User: The target is a ubiquitin-like domain-containing protein from Papaver.

Target sequence: MSGNPGEATEHAGFISLKIKSNDGIEVFFWTKRNIKLLKLMIAYCDRKELDINTIVFLMDGTAIKAEQTPDELQLEDGDEIDAFEQQI

Starting nanobody, numbered sequentially along the chain: QVKLEESGGGLVQAGGSLRLSCAASGSIFANAIVGWFRQAPGKEREFVADIFLGGGIIYYADSVKGRFTIYRDNYKNTVYLQMNSLKPEDTAVYYCNARPFRRRRYYWGQGTQVTVSS

The predicted pose of the binder on its target:
């Protein structure tokens, strides 16, 4: 117990979400089900060194709103979000 | 000024466990991404894991998925890395890193040595 306090409790309510860019590169995040997806979008863009204002996030072809949560979208472990760079 | 202080490294046999700690001074943890990098001798520093402290987003390098767990203690301004099922290739100096959201300033700890023997 003393050596692993974050094992089950810290991951309670987390799911693994895959973000796939249009070039086929995939990134996986452990994402708490009740957080705003804006935070996932921020984490993705920070990791990829991208400008969040140039990226559109889609779930099954429908744009994800920043204020939505995984619970509201009924996302499941392993679900895929597409990230597309906008052409200007 | 933010200072990061790592602890918890040491020598362990393969298959063993260690828990690293990264304690921060100052008010960095509210909106920072805090994580761990490691560097073996003669190799480039590589990413291990990070946690977005405002909301519960966690990301792991492929090489540590399922073996390492990153988490925070809200009361201590501390981020932990639980390392289980350690392998000799995990041997490295582990550095804590904090980067405030939308800031260019990165903060690094001094590092803590982890050595895994066969």
């Amino acid at each position: 117990m003393s050596g692993n306090p974050g094992e089950a409790t810290e991951h309670a309510g987390f799911i693994s979400l895959k973000i796939k860019s249009n070039d086929g590169i995939e990134v996986f995040f452990w994402t708490k089900r009740n957080i705003k997806l804006l935070k996932l979008m921020i984490a993705y863009c920070d990791r990829k060194e991208l400008d969040i204002n140039t990226i559109v996030f889609l779930m099954d072809g429908t744009a994800i709103k920043a204020e939505q949560t995984p619970d509201e979208l009924q996302l499941e472990d392993g679900d895929e979000i597409d990230a597309f760079e906008q052409q200007i | 000024q933010v200072k990061l202080e790592e602890s918890g490294g040491g020598l362990v046999q393969a298959g063993g466990s260690l828990r690293l700690s990264c304690a921060a001074s100052g008010s960095i943890f509210a909106n920072a991404i805090v994580g761990w990098f490691r560097q073996a001798p003669g190799k480039e520093r590589e990413f291990v894991a990070d946690i977005f402290l405002g909301g519960g987003i966690i990301y792991y390098a492929d090489s540590v998925k399922g073996r390492f767990t990153i988490y925070r203690d809200n009361y201590k301004n501390t981020v932990y890395l639980q390392m289980n099922s350690l392998k000799p290739e995990d041997t490295a100096v582990y550095y804590c890193n904090a980067r405030p959201f939308r800031r260019r300033r990165y903060y690094w700890g001094q590092g803590t040595q982890v050595t895994v023997s066969s």

Expert: All structures and binding effects here are predicted by computation, not measured in a laboratory.

User: Does putting tyrosine in place of the binder's Phe52 and tryptophan in place of Gly55 make it bind better?

Expert: No, it is predicted to bind worse. In the starting design, these CDR2 residues sit by the target's Lys39, with Phe52 resting against it and Gly55 just grazing it. The variant has no reliable modelled position on the target. Tryptophan may be too bulky for a spot that held glycine, but this round cannot separate the swaps.

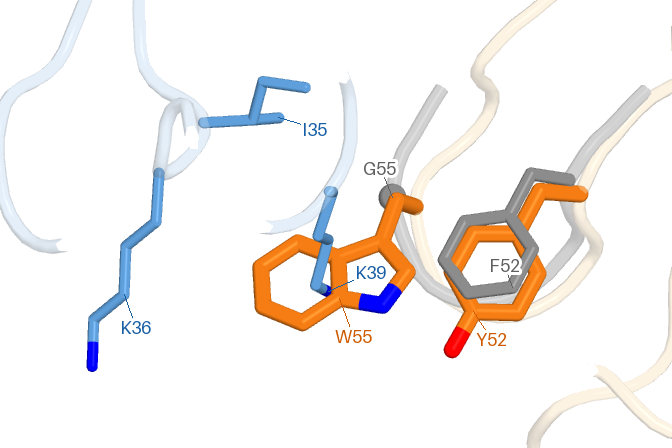
Trp55 and Tyr52 laid onto the earlier pose near the target's Ile35, Lys36 and Lys39, with old side chains gray, new ones orange and target residues blue. Throughout, dashed lines are the polar contacts of just the one model drawn; some don't hold up in repeat predictions, and the text doesn't count them.

User: Are valine in place of Ile33 and leucine in place of Gly56 favourable changes?

Expert: They are neutral in the prediction, so the starting design remains the running best. In CDR1, the shorter Val33 keeps only a faint touch on the target's Asp46. Leu56 preserves the backbone hydrogen bond to the target's Lys32 and adds contact with its Ile35. However, the binder's Ile57 loses the target's Thr31, and Lys65 replaces Tyr59 against the target's Phe28. The gains and losses may cancel.

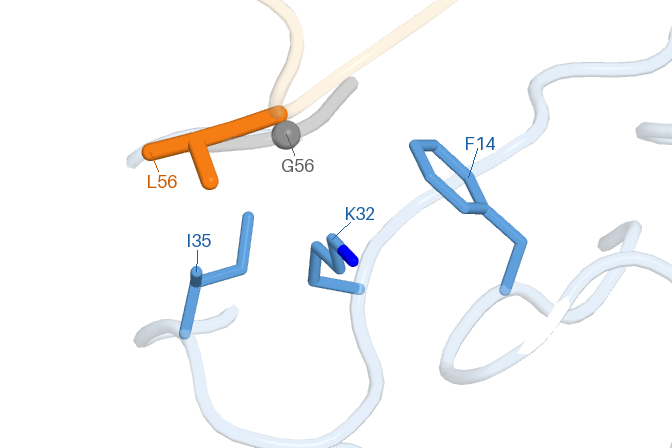
Leucine in place of Gly56, with the target's Phe14, Lys32 and Ile35.

User: Should glutamate in place of Ile57 be considered a gain-of-binding variant?

Expert: No, it is predicted to lose binding. Ile57, in CDR2, nestles among the target's Phe29, Thr31, Ile35, Lys39, Leu40 and Ala43, and with glutamate no dependable complex emerges. Burying a charge in this largely hydrophobic patch probably costs more than the nearby lysine can repay.

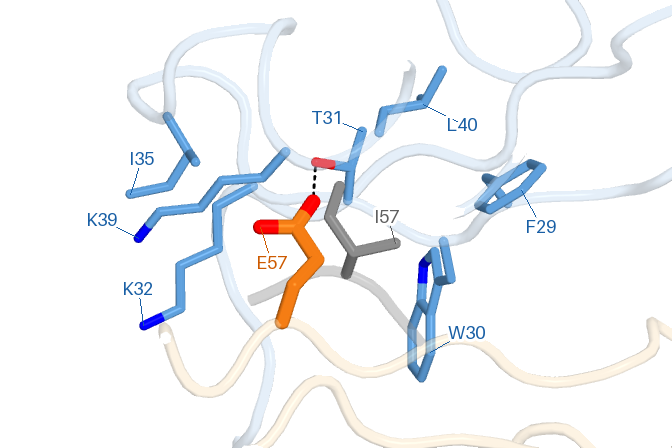
Glutamate in place of Ile57, with the target's Phe29, Trp30, Thr31, Lys32, Ile35, Lys39 and Leu40.

User: Do leucine in place of Ile33 and arginine in place of Tyr59 strengthen the binder's hold?

Expert: No, predicted binding gets weaker. Ile33 touches the target's Asp46, while Tyr59 in CDR2 lies across its Val27, Phe28, Phe29 and Arg47. The variant's placement is uncertain. Arginine would remove an aromatic ring and bring a positive charge near the target's Arg47, a plausible cause, though Leu33 may contribute.

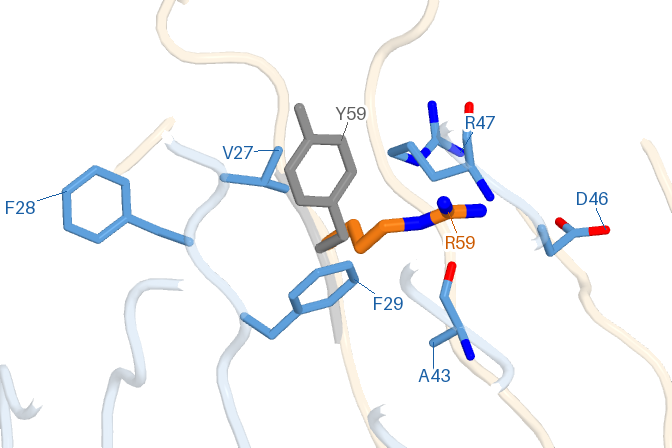
Arginine in place of Tyr59, laid onto the earlier pose by the target's Val27, Phe28, Phe29, Ala43, Asp46 and Arg47.

User: Would tyrosine in place of Phe52, methionine in place of Phe101 and phenylalanine in place of Arg102 bind less well than the running best?

Expert: No, this variant is predicted to bind better, and it becomes the running best. Where Phe52 leaned on the target's Lys39, Tyr52 meets its Ala43 and hydrogen bonds to that residue's backbone, as the added hydroxyl allows. In CDR3, Met101 keeps the contact with the target's Ile42, and Phe102 finds no lasting partner, where Arg102 only brushed the target's Ile52. The binder's Ile33 and Tyr59 let go of the target's Asp46 and Phe28, respectively.

The new hydrogen bond may explain the gain, but no swap is isolated. Tyrosine's presence here does point toward Trp55 as the trouble in the first round.

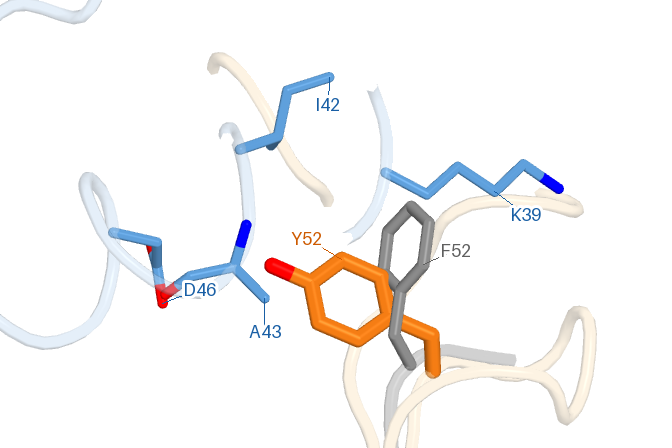
Tyrosine in place of Phe52, with the target's Lys39, Ile42, Ala43 and Asp46.

User: What verdict would you give alanine in place of Gly55, proline in place of Ile58 and glutamate in place of Pro100?

Expert: Unfavourable; predicted binding falls sharply. Gly55 and Pro100 have no regular target contact, but Ile58 in CDR2 rests on the target's Phe14 and Trp30 and forms a backbone hydrogen bond with Trp30. The variant cannot be placed reliably. Proline lacks a backbone NH and could disrupt that pairing, although the other swaps may also disturb their loops.

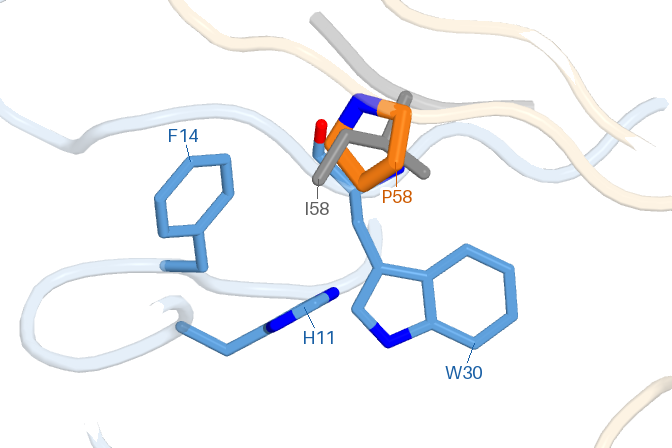
Proline in place of Ile58, laid onto the earlier pose by the target's His11, Phe14 and Trp30.

User: Do threonine in place of Gly56, threonine in place of Ile58 and phenylalanine in place of Arg99 improve binding?

Expert: No, predicted binding is far worse, with no trustworthy arrangement of the complex. Gly56 and Ile58 make backbone hydrogen bonds to the target's Lys32 and Trp30, and Arg99 in CDR3 forms a salt bridge with its Asp46. Phenylalanine cannot keep that bridge, and Thr58 offers less hydrophobic surface to the target's rings. Any of the swaps could be responsible.

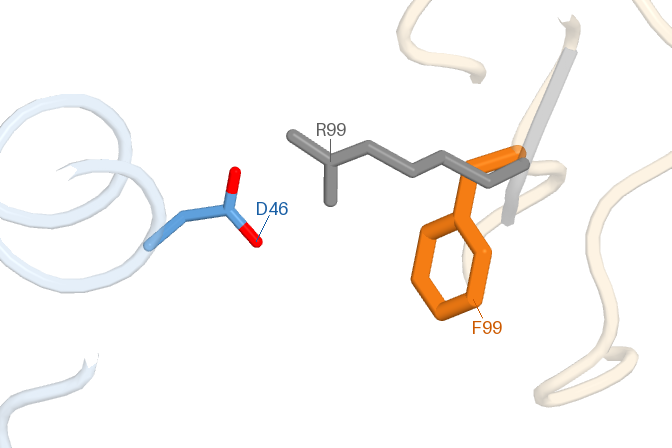
Phenylalanine in place of Arg99, laid onto the earlier pose by the target's Asp46.

User: Are methionine in place of Ile58 and asparagine in place of Arg105 favourable?

Expert: Yes, the prediction is favourable, and both join the running best. Met58 retains the contacts with the target's Phe14 and Trp30, backbone bond included, and also reaches its His11. Position 105 in CDR3 stays clear of the target either way. The binder's Tyr52 shifts from the target's Ala43 toward Lys39 and Ile42, and its Arg99 no longer sits close to the target's like-charged Arg47. Flexible methionine may fit the aromatic surface better, though the credit belongs to the pair.

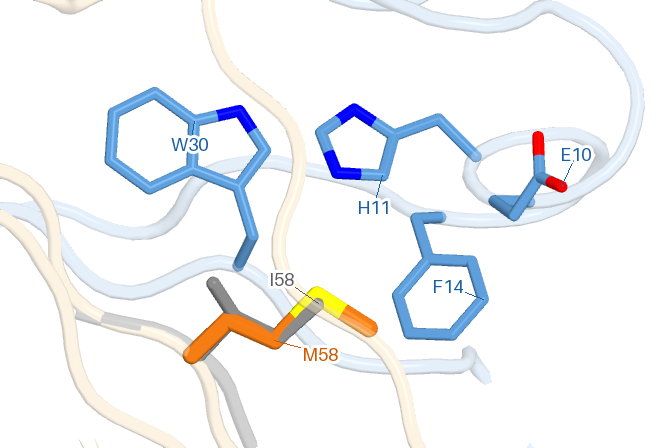
Methionine in place of Ile58, with the target's Glu10, His11, Phe14 and Trp30.

User: Does leucine in place of Tyr52 count as a gain-of-binding variant?

Expert: No, it loses a great deal of predicted binding. Tyr52 lies against the target's Lys39 and Ile42, whereas leucine makes no lasting contact. The binder also loses hydrogen bonds from the Gly54 backbone to the target's Lys39 and from Tyr60 to its His11, along with Met101's contact with its Asp46. The ring's reach seems to steady the wider interface.

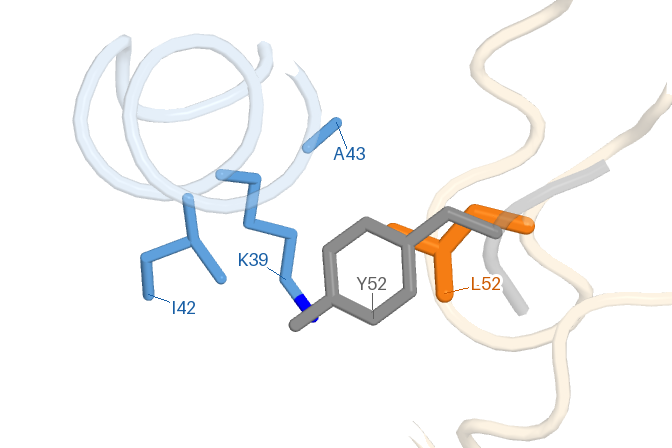
Leucine in place of Tyr52, with the target's Lys39, Ile42 and Ala43.

User: Does proline in place of Tyr59 strengthen the hold on the target?

Expert: No, predicted binding becomes much weaker. Tyr59 covers the target's Val27, Phe29 and Arg47, and the proline variant has no convincing docked position. As with arginine earlier, the aromatic ring is gone, and proline may also distort the backbone beside the binder's Met58.

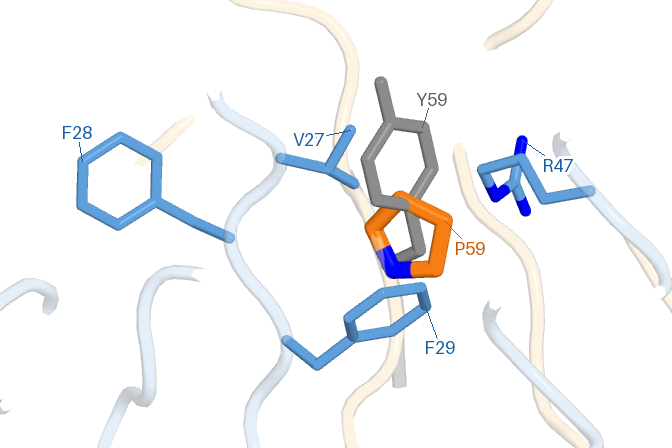
Proline in place of Tyr59, laid onto the earlier pose by the target's Val27, Phe28, Phe29 and Arg47.

User: Would glycine in place of Ala32 bind less well than the running best?

Expert: No, it is expected to bind better, and it is carried forward. Neither residue at this CDR1 position has a steady contact with the target. The binder's Tyr52, however, leaves the target's Lys39 and Ile42, settles against Ala43, and hydrogen bonds to that residue's backbone and to Asp46. The binder's Gly54 gives up its bond to the target's Lys39. Removing a methyl group may let the loops readjust, an indirect effect.

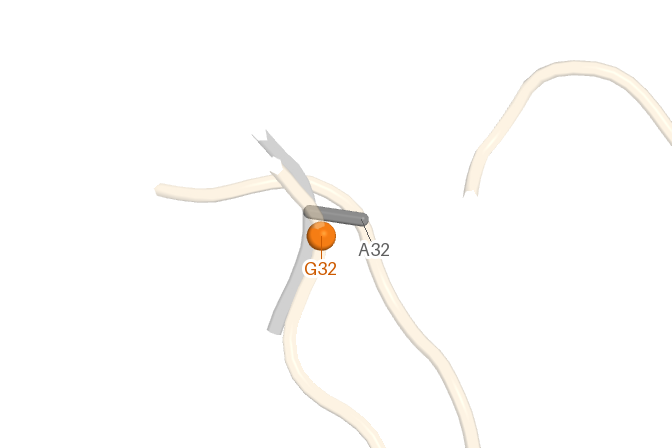
Glycine in place of Ala32, with no target residue close enough to be drawn.

User: What is the verdict on aspartate in place of Gly56 and proline in place of Met58?

Expert: Unfavourable; computed binding drops steeply, and the binder's position becomes uncertain. Gly56 now only skims the target's Phe14 and Trp30, while Met58 rests on both and pairs with the Trp30 backbone. Proline again could break that pairing, but aspartate beside those rings may be costly too.

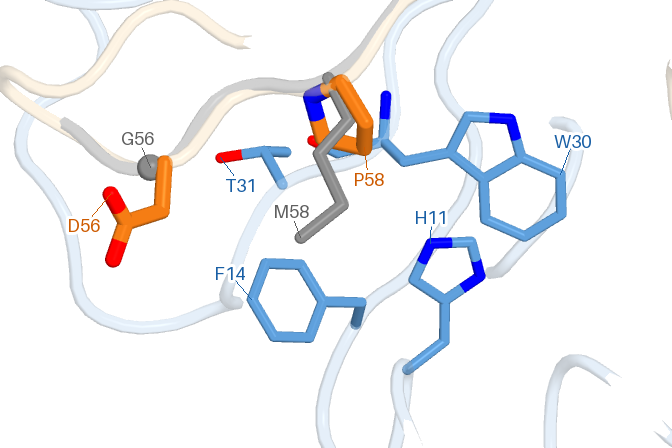
Pro58 and Asp56 laid onto the earlier pose by the target's His11, Phe14, Trp30 and Thr31.

User: Do valine in place of Tyr52 and phenylalanine in place of Met58 make it bind better?

Expert: No, it is predicted to bind far worse, with no well-defined complex. Valine cannot supply Tyr52's hydrogen bonds to the target's Ala43, Asp46 and Arg47, and rigid phenylalanine may fit its Phe14 and Trp30 less easily than methionine. Given the leucine result, losing Tyr52 could be enough, so Phe58 is hard to judge.

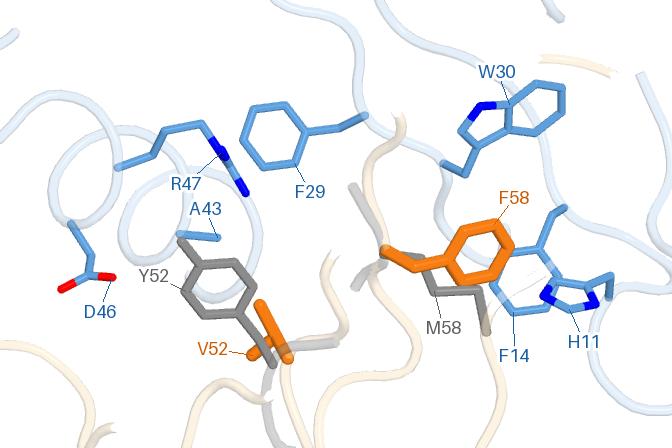
Phe58 and Val52, with the target's His11, Phe14, Phe29, Trp30, Ala43, Asp46 and Arg47.

User: Are serine in place of the binder's Phe29 and serine in place of Gly55 favourable?

Expert: Yes, they are predicted to be favourable, and the running best takes both. Position 29 in CDR1 has no regular target contact before or after. Gly55 only brushes the target's Ile35 and Lys39, whereas Ser55 sits firmly against Lys39. That added contact may help, though an indirect effect of Ser29 cannot be excluded.

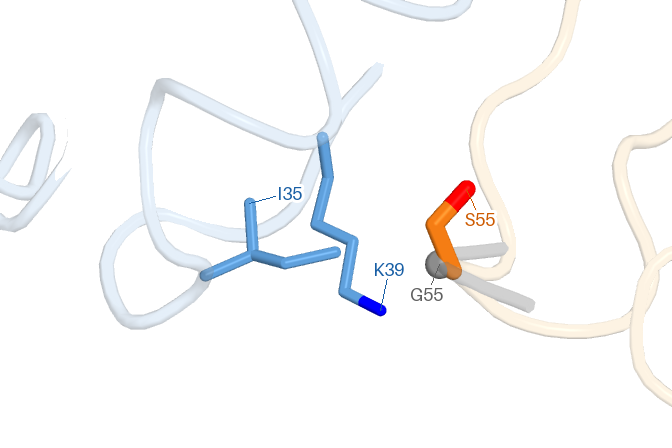
Serine in place of Gly55, with the target's Ile35 and Lys39.

User: Would serine in place of Ala30 and serine in place of Gly54 make a gain-of-binding variant?

Expert: No, the predicted effect is neutral, and neither is kept. Position 30 in CDR1 remains off the interface. Position 54 in CDR2 goes from no steady contact to a glancing one with the target's Lys39, apparently too light to matter.

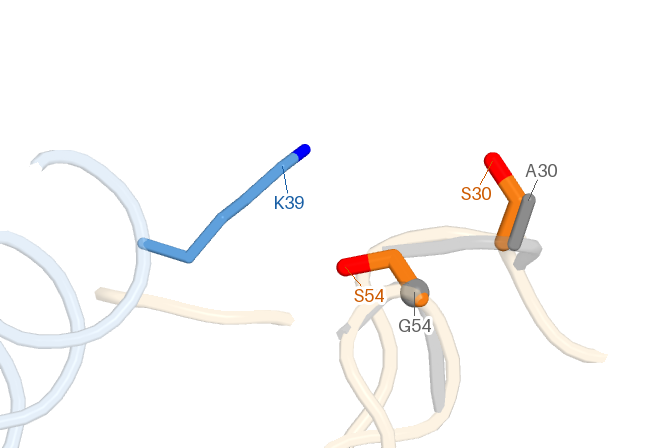
Ser54 and Ser30, with the target's Lys39.

User: Does asparagine in place of Tyr52 strengthen binding?

Expert: No, modelled binding gets far weaker. Tyr52 lies against the target's Ala43 and Asp46 and hydrogen bonds with both and with Arg47, while asparagine holds on to none of them. It can form hydrogen bonds but is probably too short. Together with leucine, this suggests that neither polarity nor hydrophobicity alone replaces the ring.

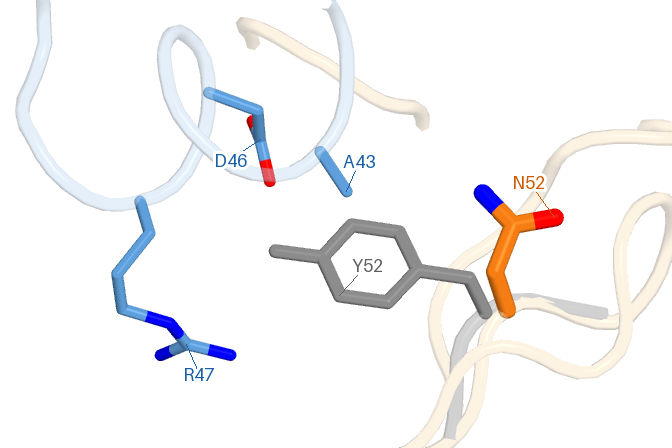
Asparagine in place of Tyr52, with the target's Ala43, Asp46 and Arg47.

User: Would serine in place of Gly54, by itself, bind less well than the running best?

Expert: No, it is predicted to bind about as well, and the running best stands. Serine again just grazes the target's Lys39, where glycine has no lasting contact. This suggests that the earlier pairing with Ser30 was not masking a benefit.

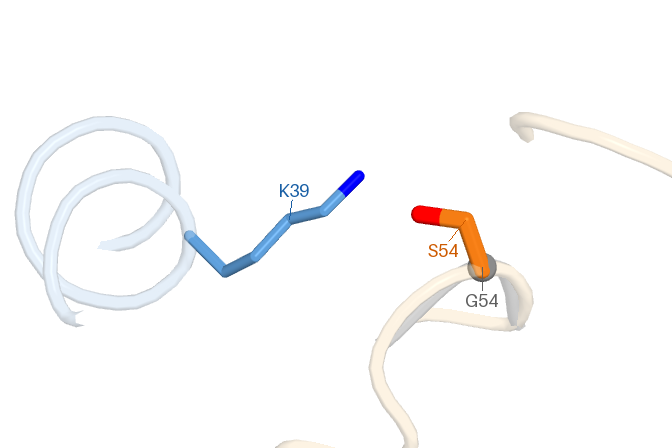
Serine in place of Gly54, with the target's Lys39.

User: Which design comes out best overall, and what does this target want?

Expert: The best carries Ser29, Gly32, Tyr52, Ser55, Met58, Met101, Phe102 and Asn105. It is predicted to bind far better than the start, with a confidently modelled interface.

Final sequence: QVKLEESGGGLVQAGGSLRLSCAASGSISANGIVGWFRQAPGKEREFVADIYLGSGIMYYADSVKGRFTIYRDNYKNTVYLQMNSLKPEDTAVYYCNARPMFRRNYYWGQGTQVTVSS

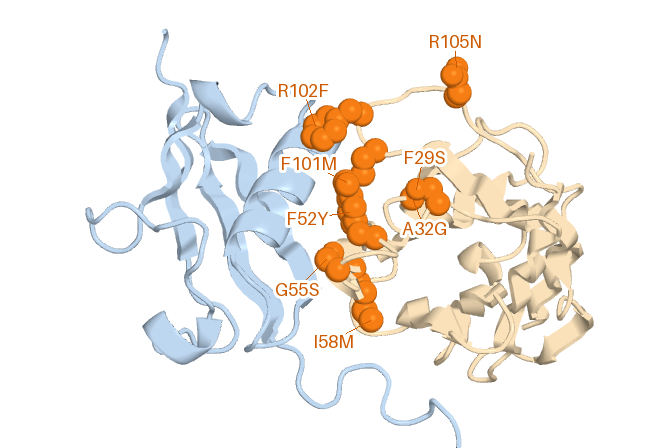
The whole final complex, with the target pale blue, the binder pale orange and side chains that differ from the start as orange spheres.

The predictions favour a binder built around CDR2. They favour tyrosine at 52, reaching the target's Ala43, Asp46 and Arg47; hydrophobic isoleucine at 57, against its Phe29, Lys39, Leu40 and Ala43; methionine at 58, against its Phe14 and Trp30 with the backbone bond intact; and aromatic tyrosine at 59, across its Val27, Phe29 and Arg47. Glycine at 32 seems to help indirectly, and serine at 55 fits beside the target's Lys39.

Around this core, the final model has salt bridges from the binder's Asp50, Arg99 and Arg104 to the target's Arg47, Asp46 and Glu49, respectively. The binder's hydrophobic Met101 and Phe102 cover the target's Ile42, with Phe102 now also meeting Cys45 and Asp46. Its framework residues Tyr60, Thr69 and Tyr71 line the target's Glu10, His11 and Trp30. None of these supporting positions is changed on its own, so their importance is less certain.

The predictions argue against smaller, non-aromatic residues at 52, a negative charge at 57 and proline at 59. From combined swaps only, they also caution against tryptophan at 55, proline at 58, arginine at 59 and giving up the Arg99 salt bridge.